Designing a minibinder against 6-carboxy-5,6,7,8-tetrahydropterin synthase

A tryptophan on a loop is the landmark of this site on 6-carboxy-5,6,7,8-tetrahydropterin synthase, lying near several histidines and an accessible strand. The binder is a 64-residue miniprotein. All the structures and outcomes described here come from computation, and none has been measured.

Target sequence: MYELEKTFHFEAGHVLEYHDGKCRGPHGHSYTLTVKIRSNTLIASGPKMNMVQDFSDISAIVKPMIEKHLDHKWLNDSLNTKTPTTEVIVKWIYDYLEPRLPLLYSICISETASSKVTYTRS

Starting binder: QVSEAERKKYMKRFMDILEYLRKQGIRGRSEFFVRNGRHYFYYFFDNGVYRFYLNKDFEFVEVR

The two are predicted to dock like this:
Amino acid sequence: MYELEKTFHFEAGHVLEYHDGKCRGPHGHSYTLTVKIRSNTLIASGPKMNMVQDFSDISAIVKPMIEKHLDHKWLNDSLNTKTPTTEVIVKWIYDYLEPRLPLLYSICISETASSKVTYTRS
Amino acid sequence: QVSEAERKKYMKRFMDILEYLRKQGIRGRSEFFVRNGRHYFYYFFDNGVYRFYLNKDFEFVEVR
Repeated sequence: MYELEKTFHFEAGHVLEYHDGKCRGPHGHSYTLTVKIRSNTLIASGPKMNMVQDFSDISAIVKPMIEKHLDHKWLNDSLNTKTPTTEVIVKWIYDYLEPRLPLLYSICISETASSKVTYTRS
Repeated sequence: QVSEAERKKYMKRFMDILEYLRKQGIRGRSEFFVRNGRHYFYYFFDNGVYRFYLNKDFEFVEVR
């Protein structure tokens, strides 16, 4: 089993209007997005022979999603939700990428150095 | 309650200081938030943290 991992970064804001405590106002983070791909097989021939999937092809799918929907956005608006928690964000990204990356295994989002949320459909 | 216009204004200031720090070559992770009615911006880097708040004129002031 091969697993490929690519990390991306973006900045976004949100408001968690229904939460009590310190998260009630405008809030924003530098996010780390980790995309994991899995396969038992390698490409058999051609210019990408012996790869699972070219990392440049992964980036060509993921970066436009980030630019259009996530980076420099208020996630309440761009994800059409009142509660863009990390769990909501990670699942939204998974659902967006799944039909575009057939080998997708999991999506991981981190708002801080010490915490992260991973979503997979198993 | 935070209005849509107010959110856009704070996002702009957040991105302005983030861009400034990155142009100085300081790589790190950013966070902004509200506490007790004051808007804060924290920037965590390899060997430290910058802490700022926005004053009434929308200028960042370092927290000491």

At the start, the binder's first helix runs from the target's Trp74 and Asp77 past His72 to Glu11. Its first strand pairs with the target's strand through backbone hydrogen bonds at Gly28 and Ser30. Each candidate edits the best design so far and is compared with it. Edited residues always belong to the binder.

1. Ser30 to Tyr sends computed binding far down. The serine, in the first strand, hydrogen-bonds to the target's own Ser30 through both backbone and side chain. With tyrosine, no reliable bound arrangement emerges. A large, rigid ring may be hard to fit where the strands meet, though there are no new contacts to confirm this. The starting design stays.

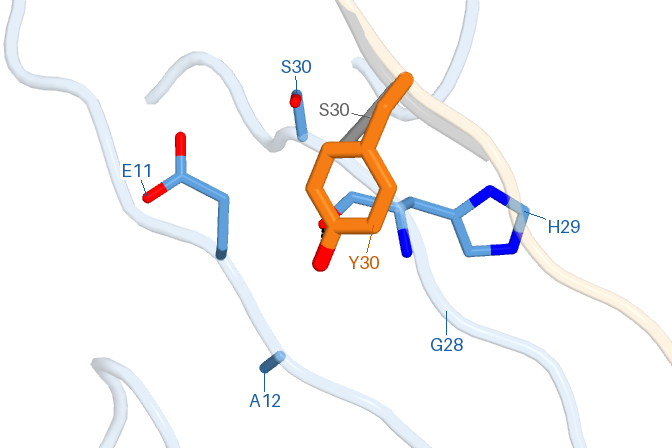
Binder Ser30 to Tyr near target Glu11, His29 and Ser30, with the old side chain gray, the new one orange and target residues blue. In every panel, a dashed line is a polar contact in that particular model; only those that persist from model to model count as bonds in the text.

2. Arg7 to Met with Ser30 to Met sends computed binding far up. In the helix, position 7 gives up a salt bridge to target Asp77 and a hydrogen bond to Trp74, but now lies against target Pro26 as well as Trp74. In the strand, Met30 keeps the backbone pairing and adds packing against target Glu11, Gly28 and His29. The binder's Glu4 and Lys8 also settle onto Trp74. Flexible, nonpolar side chains plausibly cover these surfaces better, although the gain cannot be divided between the edits. Both are carried forward.

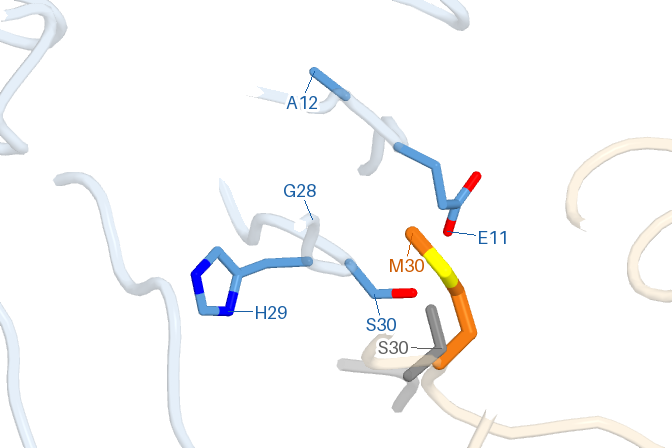
Binder Ser30 to Met beside target Glu11, Gly28, His29 and Ser30.

3. Met30 to Val with Phe33 to Leu is expected to hurt badly. Valine preserves the strand pairing and still touches target Glu11, but loses the packing on Gly28 and His29. Leu33 rests on target His27, as the phenylalanine does. Valine's shorter reach is a reasonable suspect, but losing an aromatic ring beside that histidine could also matter. Neither edit is kept.

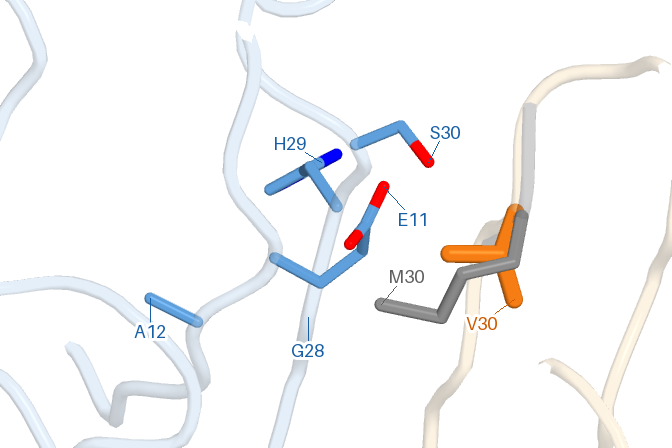
Binder Met30 to Val beside target Glu11, Gly28, His29 and Ser30.

4. With Arg29 to Ala, computed binding drops sharply. This strand arginine hydrogen-bonds to target Thr32 and to the backbone of target Ser30 and Glu111. Alanine only grazes target Gly28 and His29, and the binder shifts, taking its Met11 and Glu19 off target His72. The long polar side chain seems to help hold the whole binder in position, so it stays.

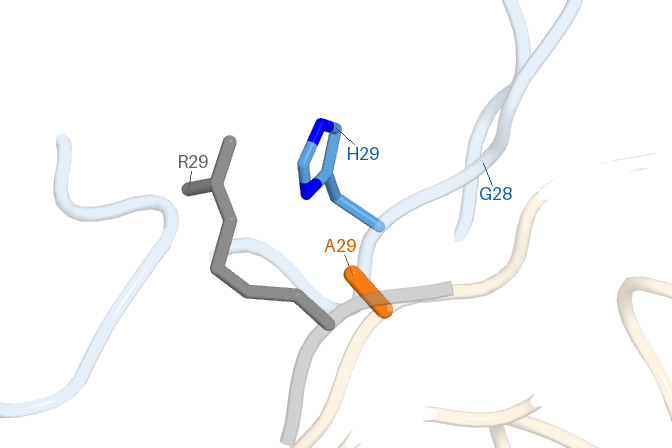
Binder Arg29 to Ala near target Gly28 and His29, with the old binder laid onto the new pose.

5. Glu4 to Pro with Glu31 to Asn brings computed binding down a long way. Glu4, early in the helix, packs on target Val15 and Trp74 and hydrogen-bonds to the latter, despite sitting near the like-charged Asp77. Proline retains only the Trp74 packing. Position 31 makes glancing contact before and after, and the binder again shifts. The lost Glu4 contacts may be responsible, but neither edit is tested alone, and both are dropped.

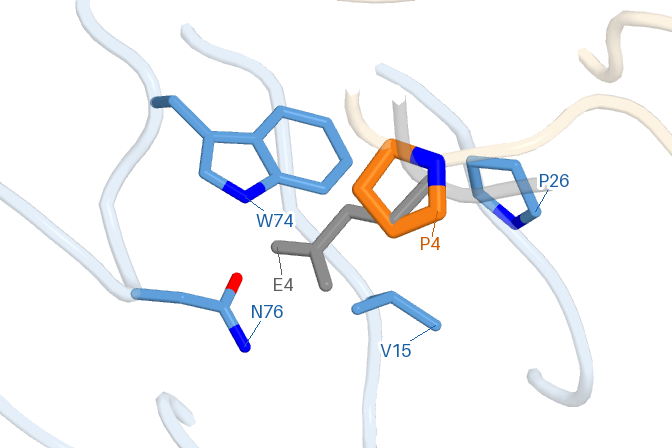
Binder Glu4 to Pro near target Val15, Pro26 and Trp74.

6. Arg29 to Val is expected to hurt a great deal. Valine packs on target His29 but cannot replace the arginine's hydrogen bonds. As with alanine, the binder moves and its Met11 and Glu19 leave target His72. Valine generally suits strands, so the result suggests that this position needs reach or polarity more than strand preference. Arg29 remains.

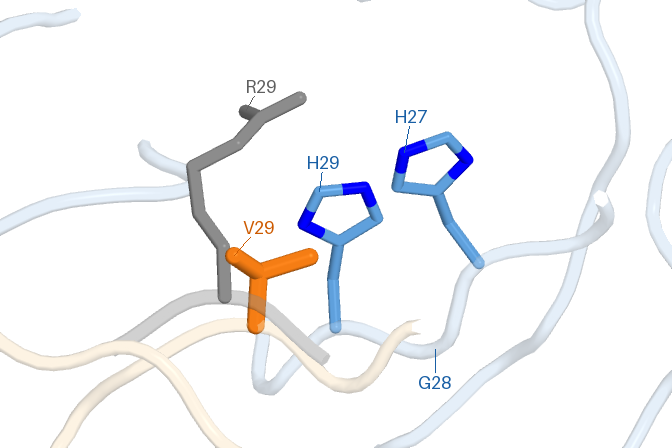
Binder Arg29 to Val near target His27, Gly28 and His29, with the old binder laid onto the new pose.

7. For Glu4 to Gln with Phe32 to Tyr, computed binding goes down steeply. Gln4 has no lasting contact with the target. Phe32 packs on target Gly13, His27 and Gly28 and pairs with the Gly28 backbone, whereas Tyr32 packs and pairs at target Pro26. The binder has adopted a different pose, and this candidate alone cannot show which edit moves it. Both are set aside.

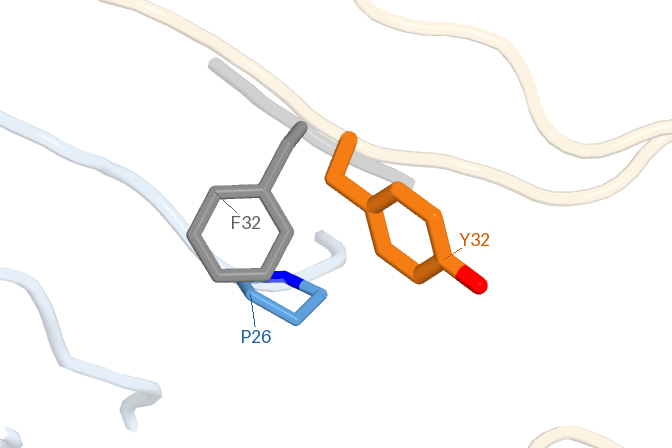
Binder Phe32 to Tyr near target Pro26, with the old binder laid onto the new pose.

8. Met15 to His with Phe33 to Ile is expected to hurt severely. The helix methionine lies against target His72, and the strand phenylalanine against target His27. After the edits, the binder has no dependable placement, so no new contacts explain the loss. Disturbing helix and strand packing together may be too much. The best design so far is unchanged.

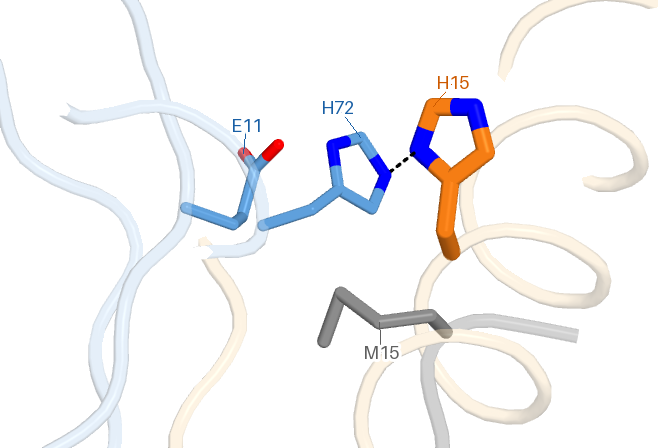
Binder Met15 to His near target Glu11 and His72.

9. Lys8 to His with Met30 to Phe takes computed binding far down. His8 still touches target Trp74 but lacks the lysine's salt bridge to Asp77, and the binder's Glu4 loses its hydrogen bond to Trp74. Phe30 keeps the methionine's partners and backbone pairing. The missing polar contacts could explain the drop, as could a poorly fitting ring, which would echo the tyrosine at position 30. Neither edit is retained.

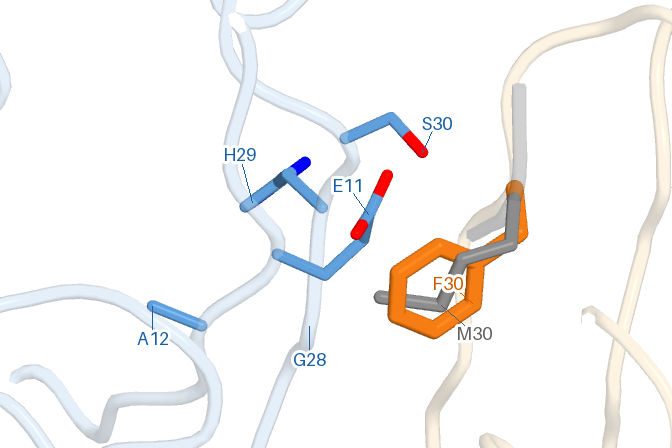
Binder Met30 to Phe beside target Glu11, Gly28, His29 and Ser30.

10. Met11 to Phe is expected to help. Both side chains reach from the helix to target Gly13, His72, Lys73 and Trp74. With the partners unchanged, the likely advantage is fit: a broad, rigid ring may fill the space beside the target's aromatic residues more snugly. The binder's Glu19 gains packing on target His72 and its Phe32 on target Pro26, while Arg29 loses its hydrogen bond to target Glu111. Phe11 joins the best design so far.

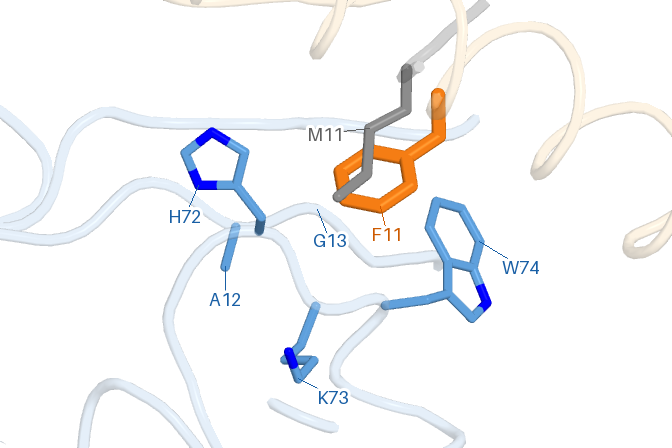
Binder Met11 to Phe among target Gly13, His72, Lys73 and Trp74.

11. Val49 to Thr leaves computed binding about level. The position is in the binder's third strand, and neither residue keeps up any contact with the target. A swap of similar shape away from the interface has little to act on. Val49 stays.

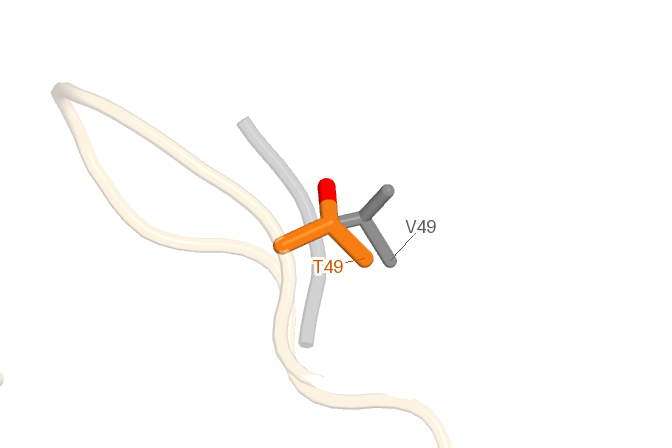
Binder Val49 to Thr, with no target residue close enough to be drawn.

12. Phe32 to Tyr, this time alone, makes little difference to computed binding. Tyrosine keeps the backbone pairing with target Gly28 and the packing on Pro26, His27 and Gly28, losing only Gly13. The added hydroxyl appears tolerated. That points toward Gln4, or the combination, as the trouble in candidate 7, although the binder now also carries Phe11. Phe32 is retained.

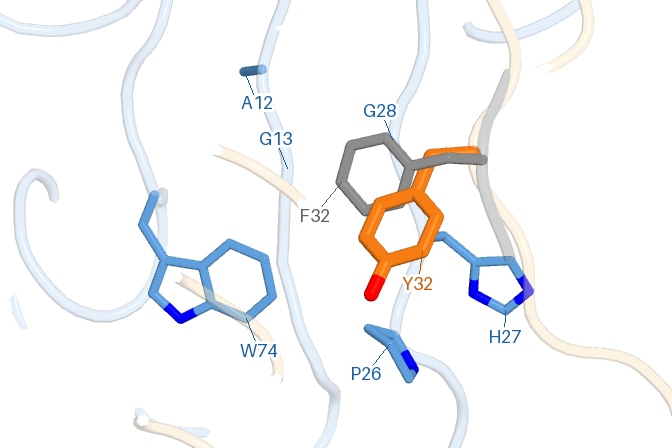
Binder Phe32 to Tyr near target Gly13, Pro26, His27 and Gly28.

13. With Lys8 to Arg and Leu18 to Glu, computed binding goes down. Arg8 keeps the lysine's contacts with target Trp74 and Asp77. Glu18 gains a hydrogen bond to target His72, but puts a negative charge against target Glu11, where leucine offers neutral packing. Repulsion is a plausible cause. The binder's Glu4 also leaves target Val15 and Trp74, perhaps crowded by the arginine, so the cause is not settled. Both edits are dropped.

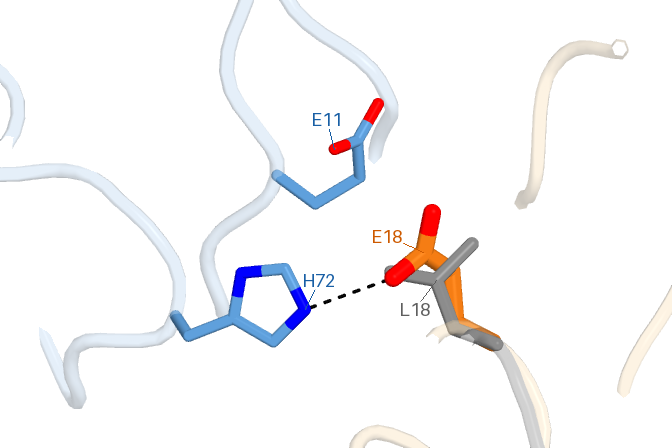
Binder Leu18 to Glu near target Glu11 and His72.

14. Met7 to Leu is expected neither to help nor to hurt appreciably. Leucine covers the same target residues, Val15, Pro26 and Trp74. This patch seems to accept a medium-sized nonpolar side chain without needing methionine's sulfur. Met7 remains.

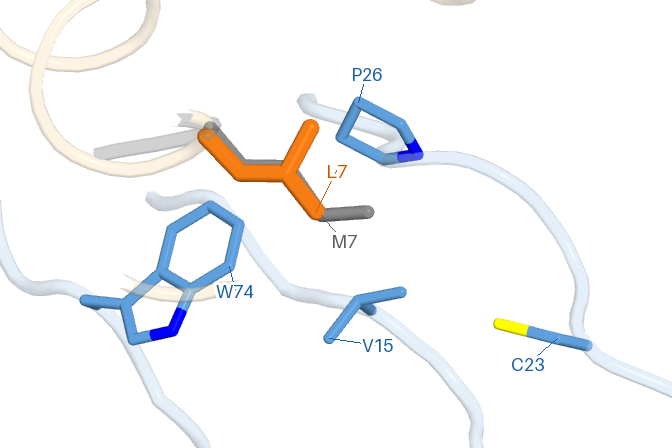
Binder Met7 to Leu near target Val15, Pro26 and Trp74.

15. Met7 to Arg with Glu31 to Ala is expected to hurt. The restored arginine touches target Pro26 and Trp74, but misses Val15 and does not recover its original salt bridge to Asp77. The binder's Glu4 loses its hold on target Val15 and Trp74. Position 31 only brushes the target either way, so a charge on the nonpolar patch is the likelier, though unproven, cause. Neither edit is carried forward.

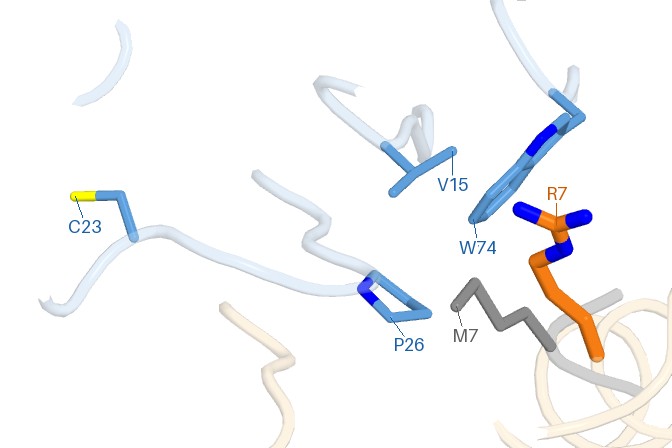
Binder Met7 to Arg near target Val15, Pro26 and Trp74.

16. Computed binding falls with Glu31 to Tyr and His39 to Val. Tyr31 adds packing on target His27 and His29, but Val39, in the second strand, gives up the histidine's contact with target Pro26. The binder's Phe32 also leaves Pro26, and its Met7 leaves target Val15. Thinner coverage of this loop may outweigh what the tyrosine adds. The best design so far stands.

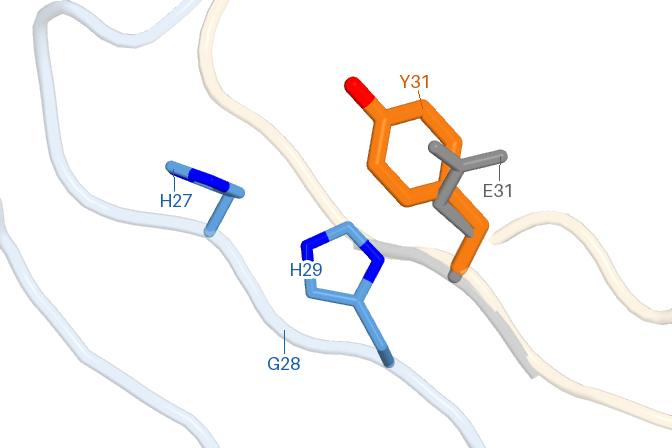
Binder Glu31 to Tyr beside target His27, Gly28 and His29.

17. Phe32 to Asn drives computed binding far down. Asparagine hydrogen-bonds to the backbone of target Gly28 and touches that residue, but the backbone-to-backbone pairing is gone, along with the packing on target Gly13, Pro26 and His27. Since tyrosine is tolerated here, the aromatic ring is probably what matters. Phe32 stays.

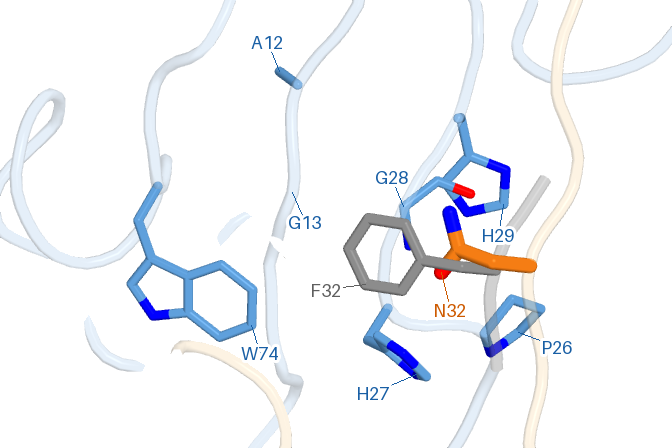
Binder Phe32 to Asn near target Gly13, Pro26, His27 and Gly28.

The best design overall is candidate 10, carrying Arg7 to Met, Met11 to Phe and Ser30 to Met. Its computed binding is far above that of the starting design, and its interface is predicted with confidence.

Final binder: QVSEAEMKKYFKRFMDILEYLRKQGIRGRMEFFVRNGRHYFYYFFDNGVYRFYLNKDFEFVEVR

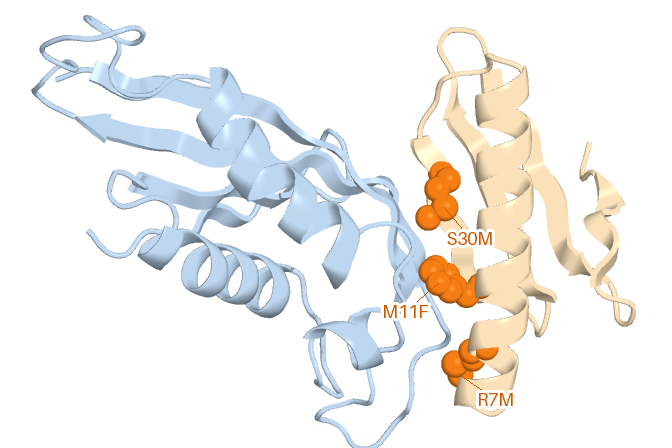
The whole final complex, with the target pale blue, the binder pale orange and the side chains that differ from the start as orange spheres.

For this target, the predictions favor a helix with nonpolar side chains around the target's Trp74. Binder position 7 suits methionine or leucine against Val15 and Pro26, and position 11 suits phenylalanine beside Gly13, His72 and Lys73. Polar contacts border this core, with binder Glu4 bonding to target Trp74, Lys8 to Asp77, Glu19 to His72 and Arg22 to Glu11, though none is tested alone.

They also favor a strand paired with the target's Gly28 and Ser30, with flexible methionine at binder position 30 and an aromatic ring at 32. Arginine at 29 is worth keeping, even though its clearest contact in the final design is only packing on target Ser30.

The clearest things to avoid are small nonpolar residues at binder position 29, tyrosine at 30 and asparagine at 32. Paired edits also argue, less firmly, against valine or phenylalanine at 30, arginine at 7, an acid facing target Glu11, and replacing binder Glu4, Phe33 or His39.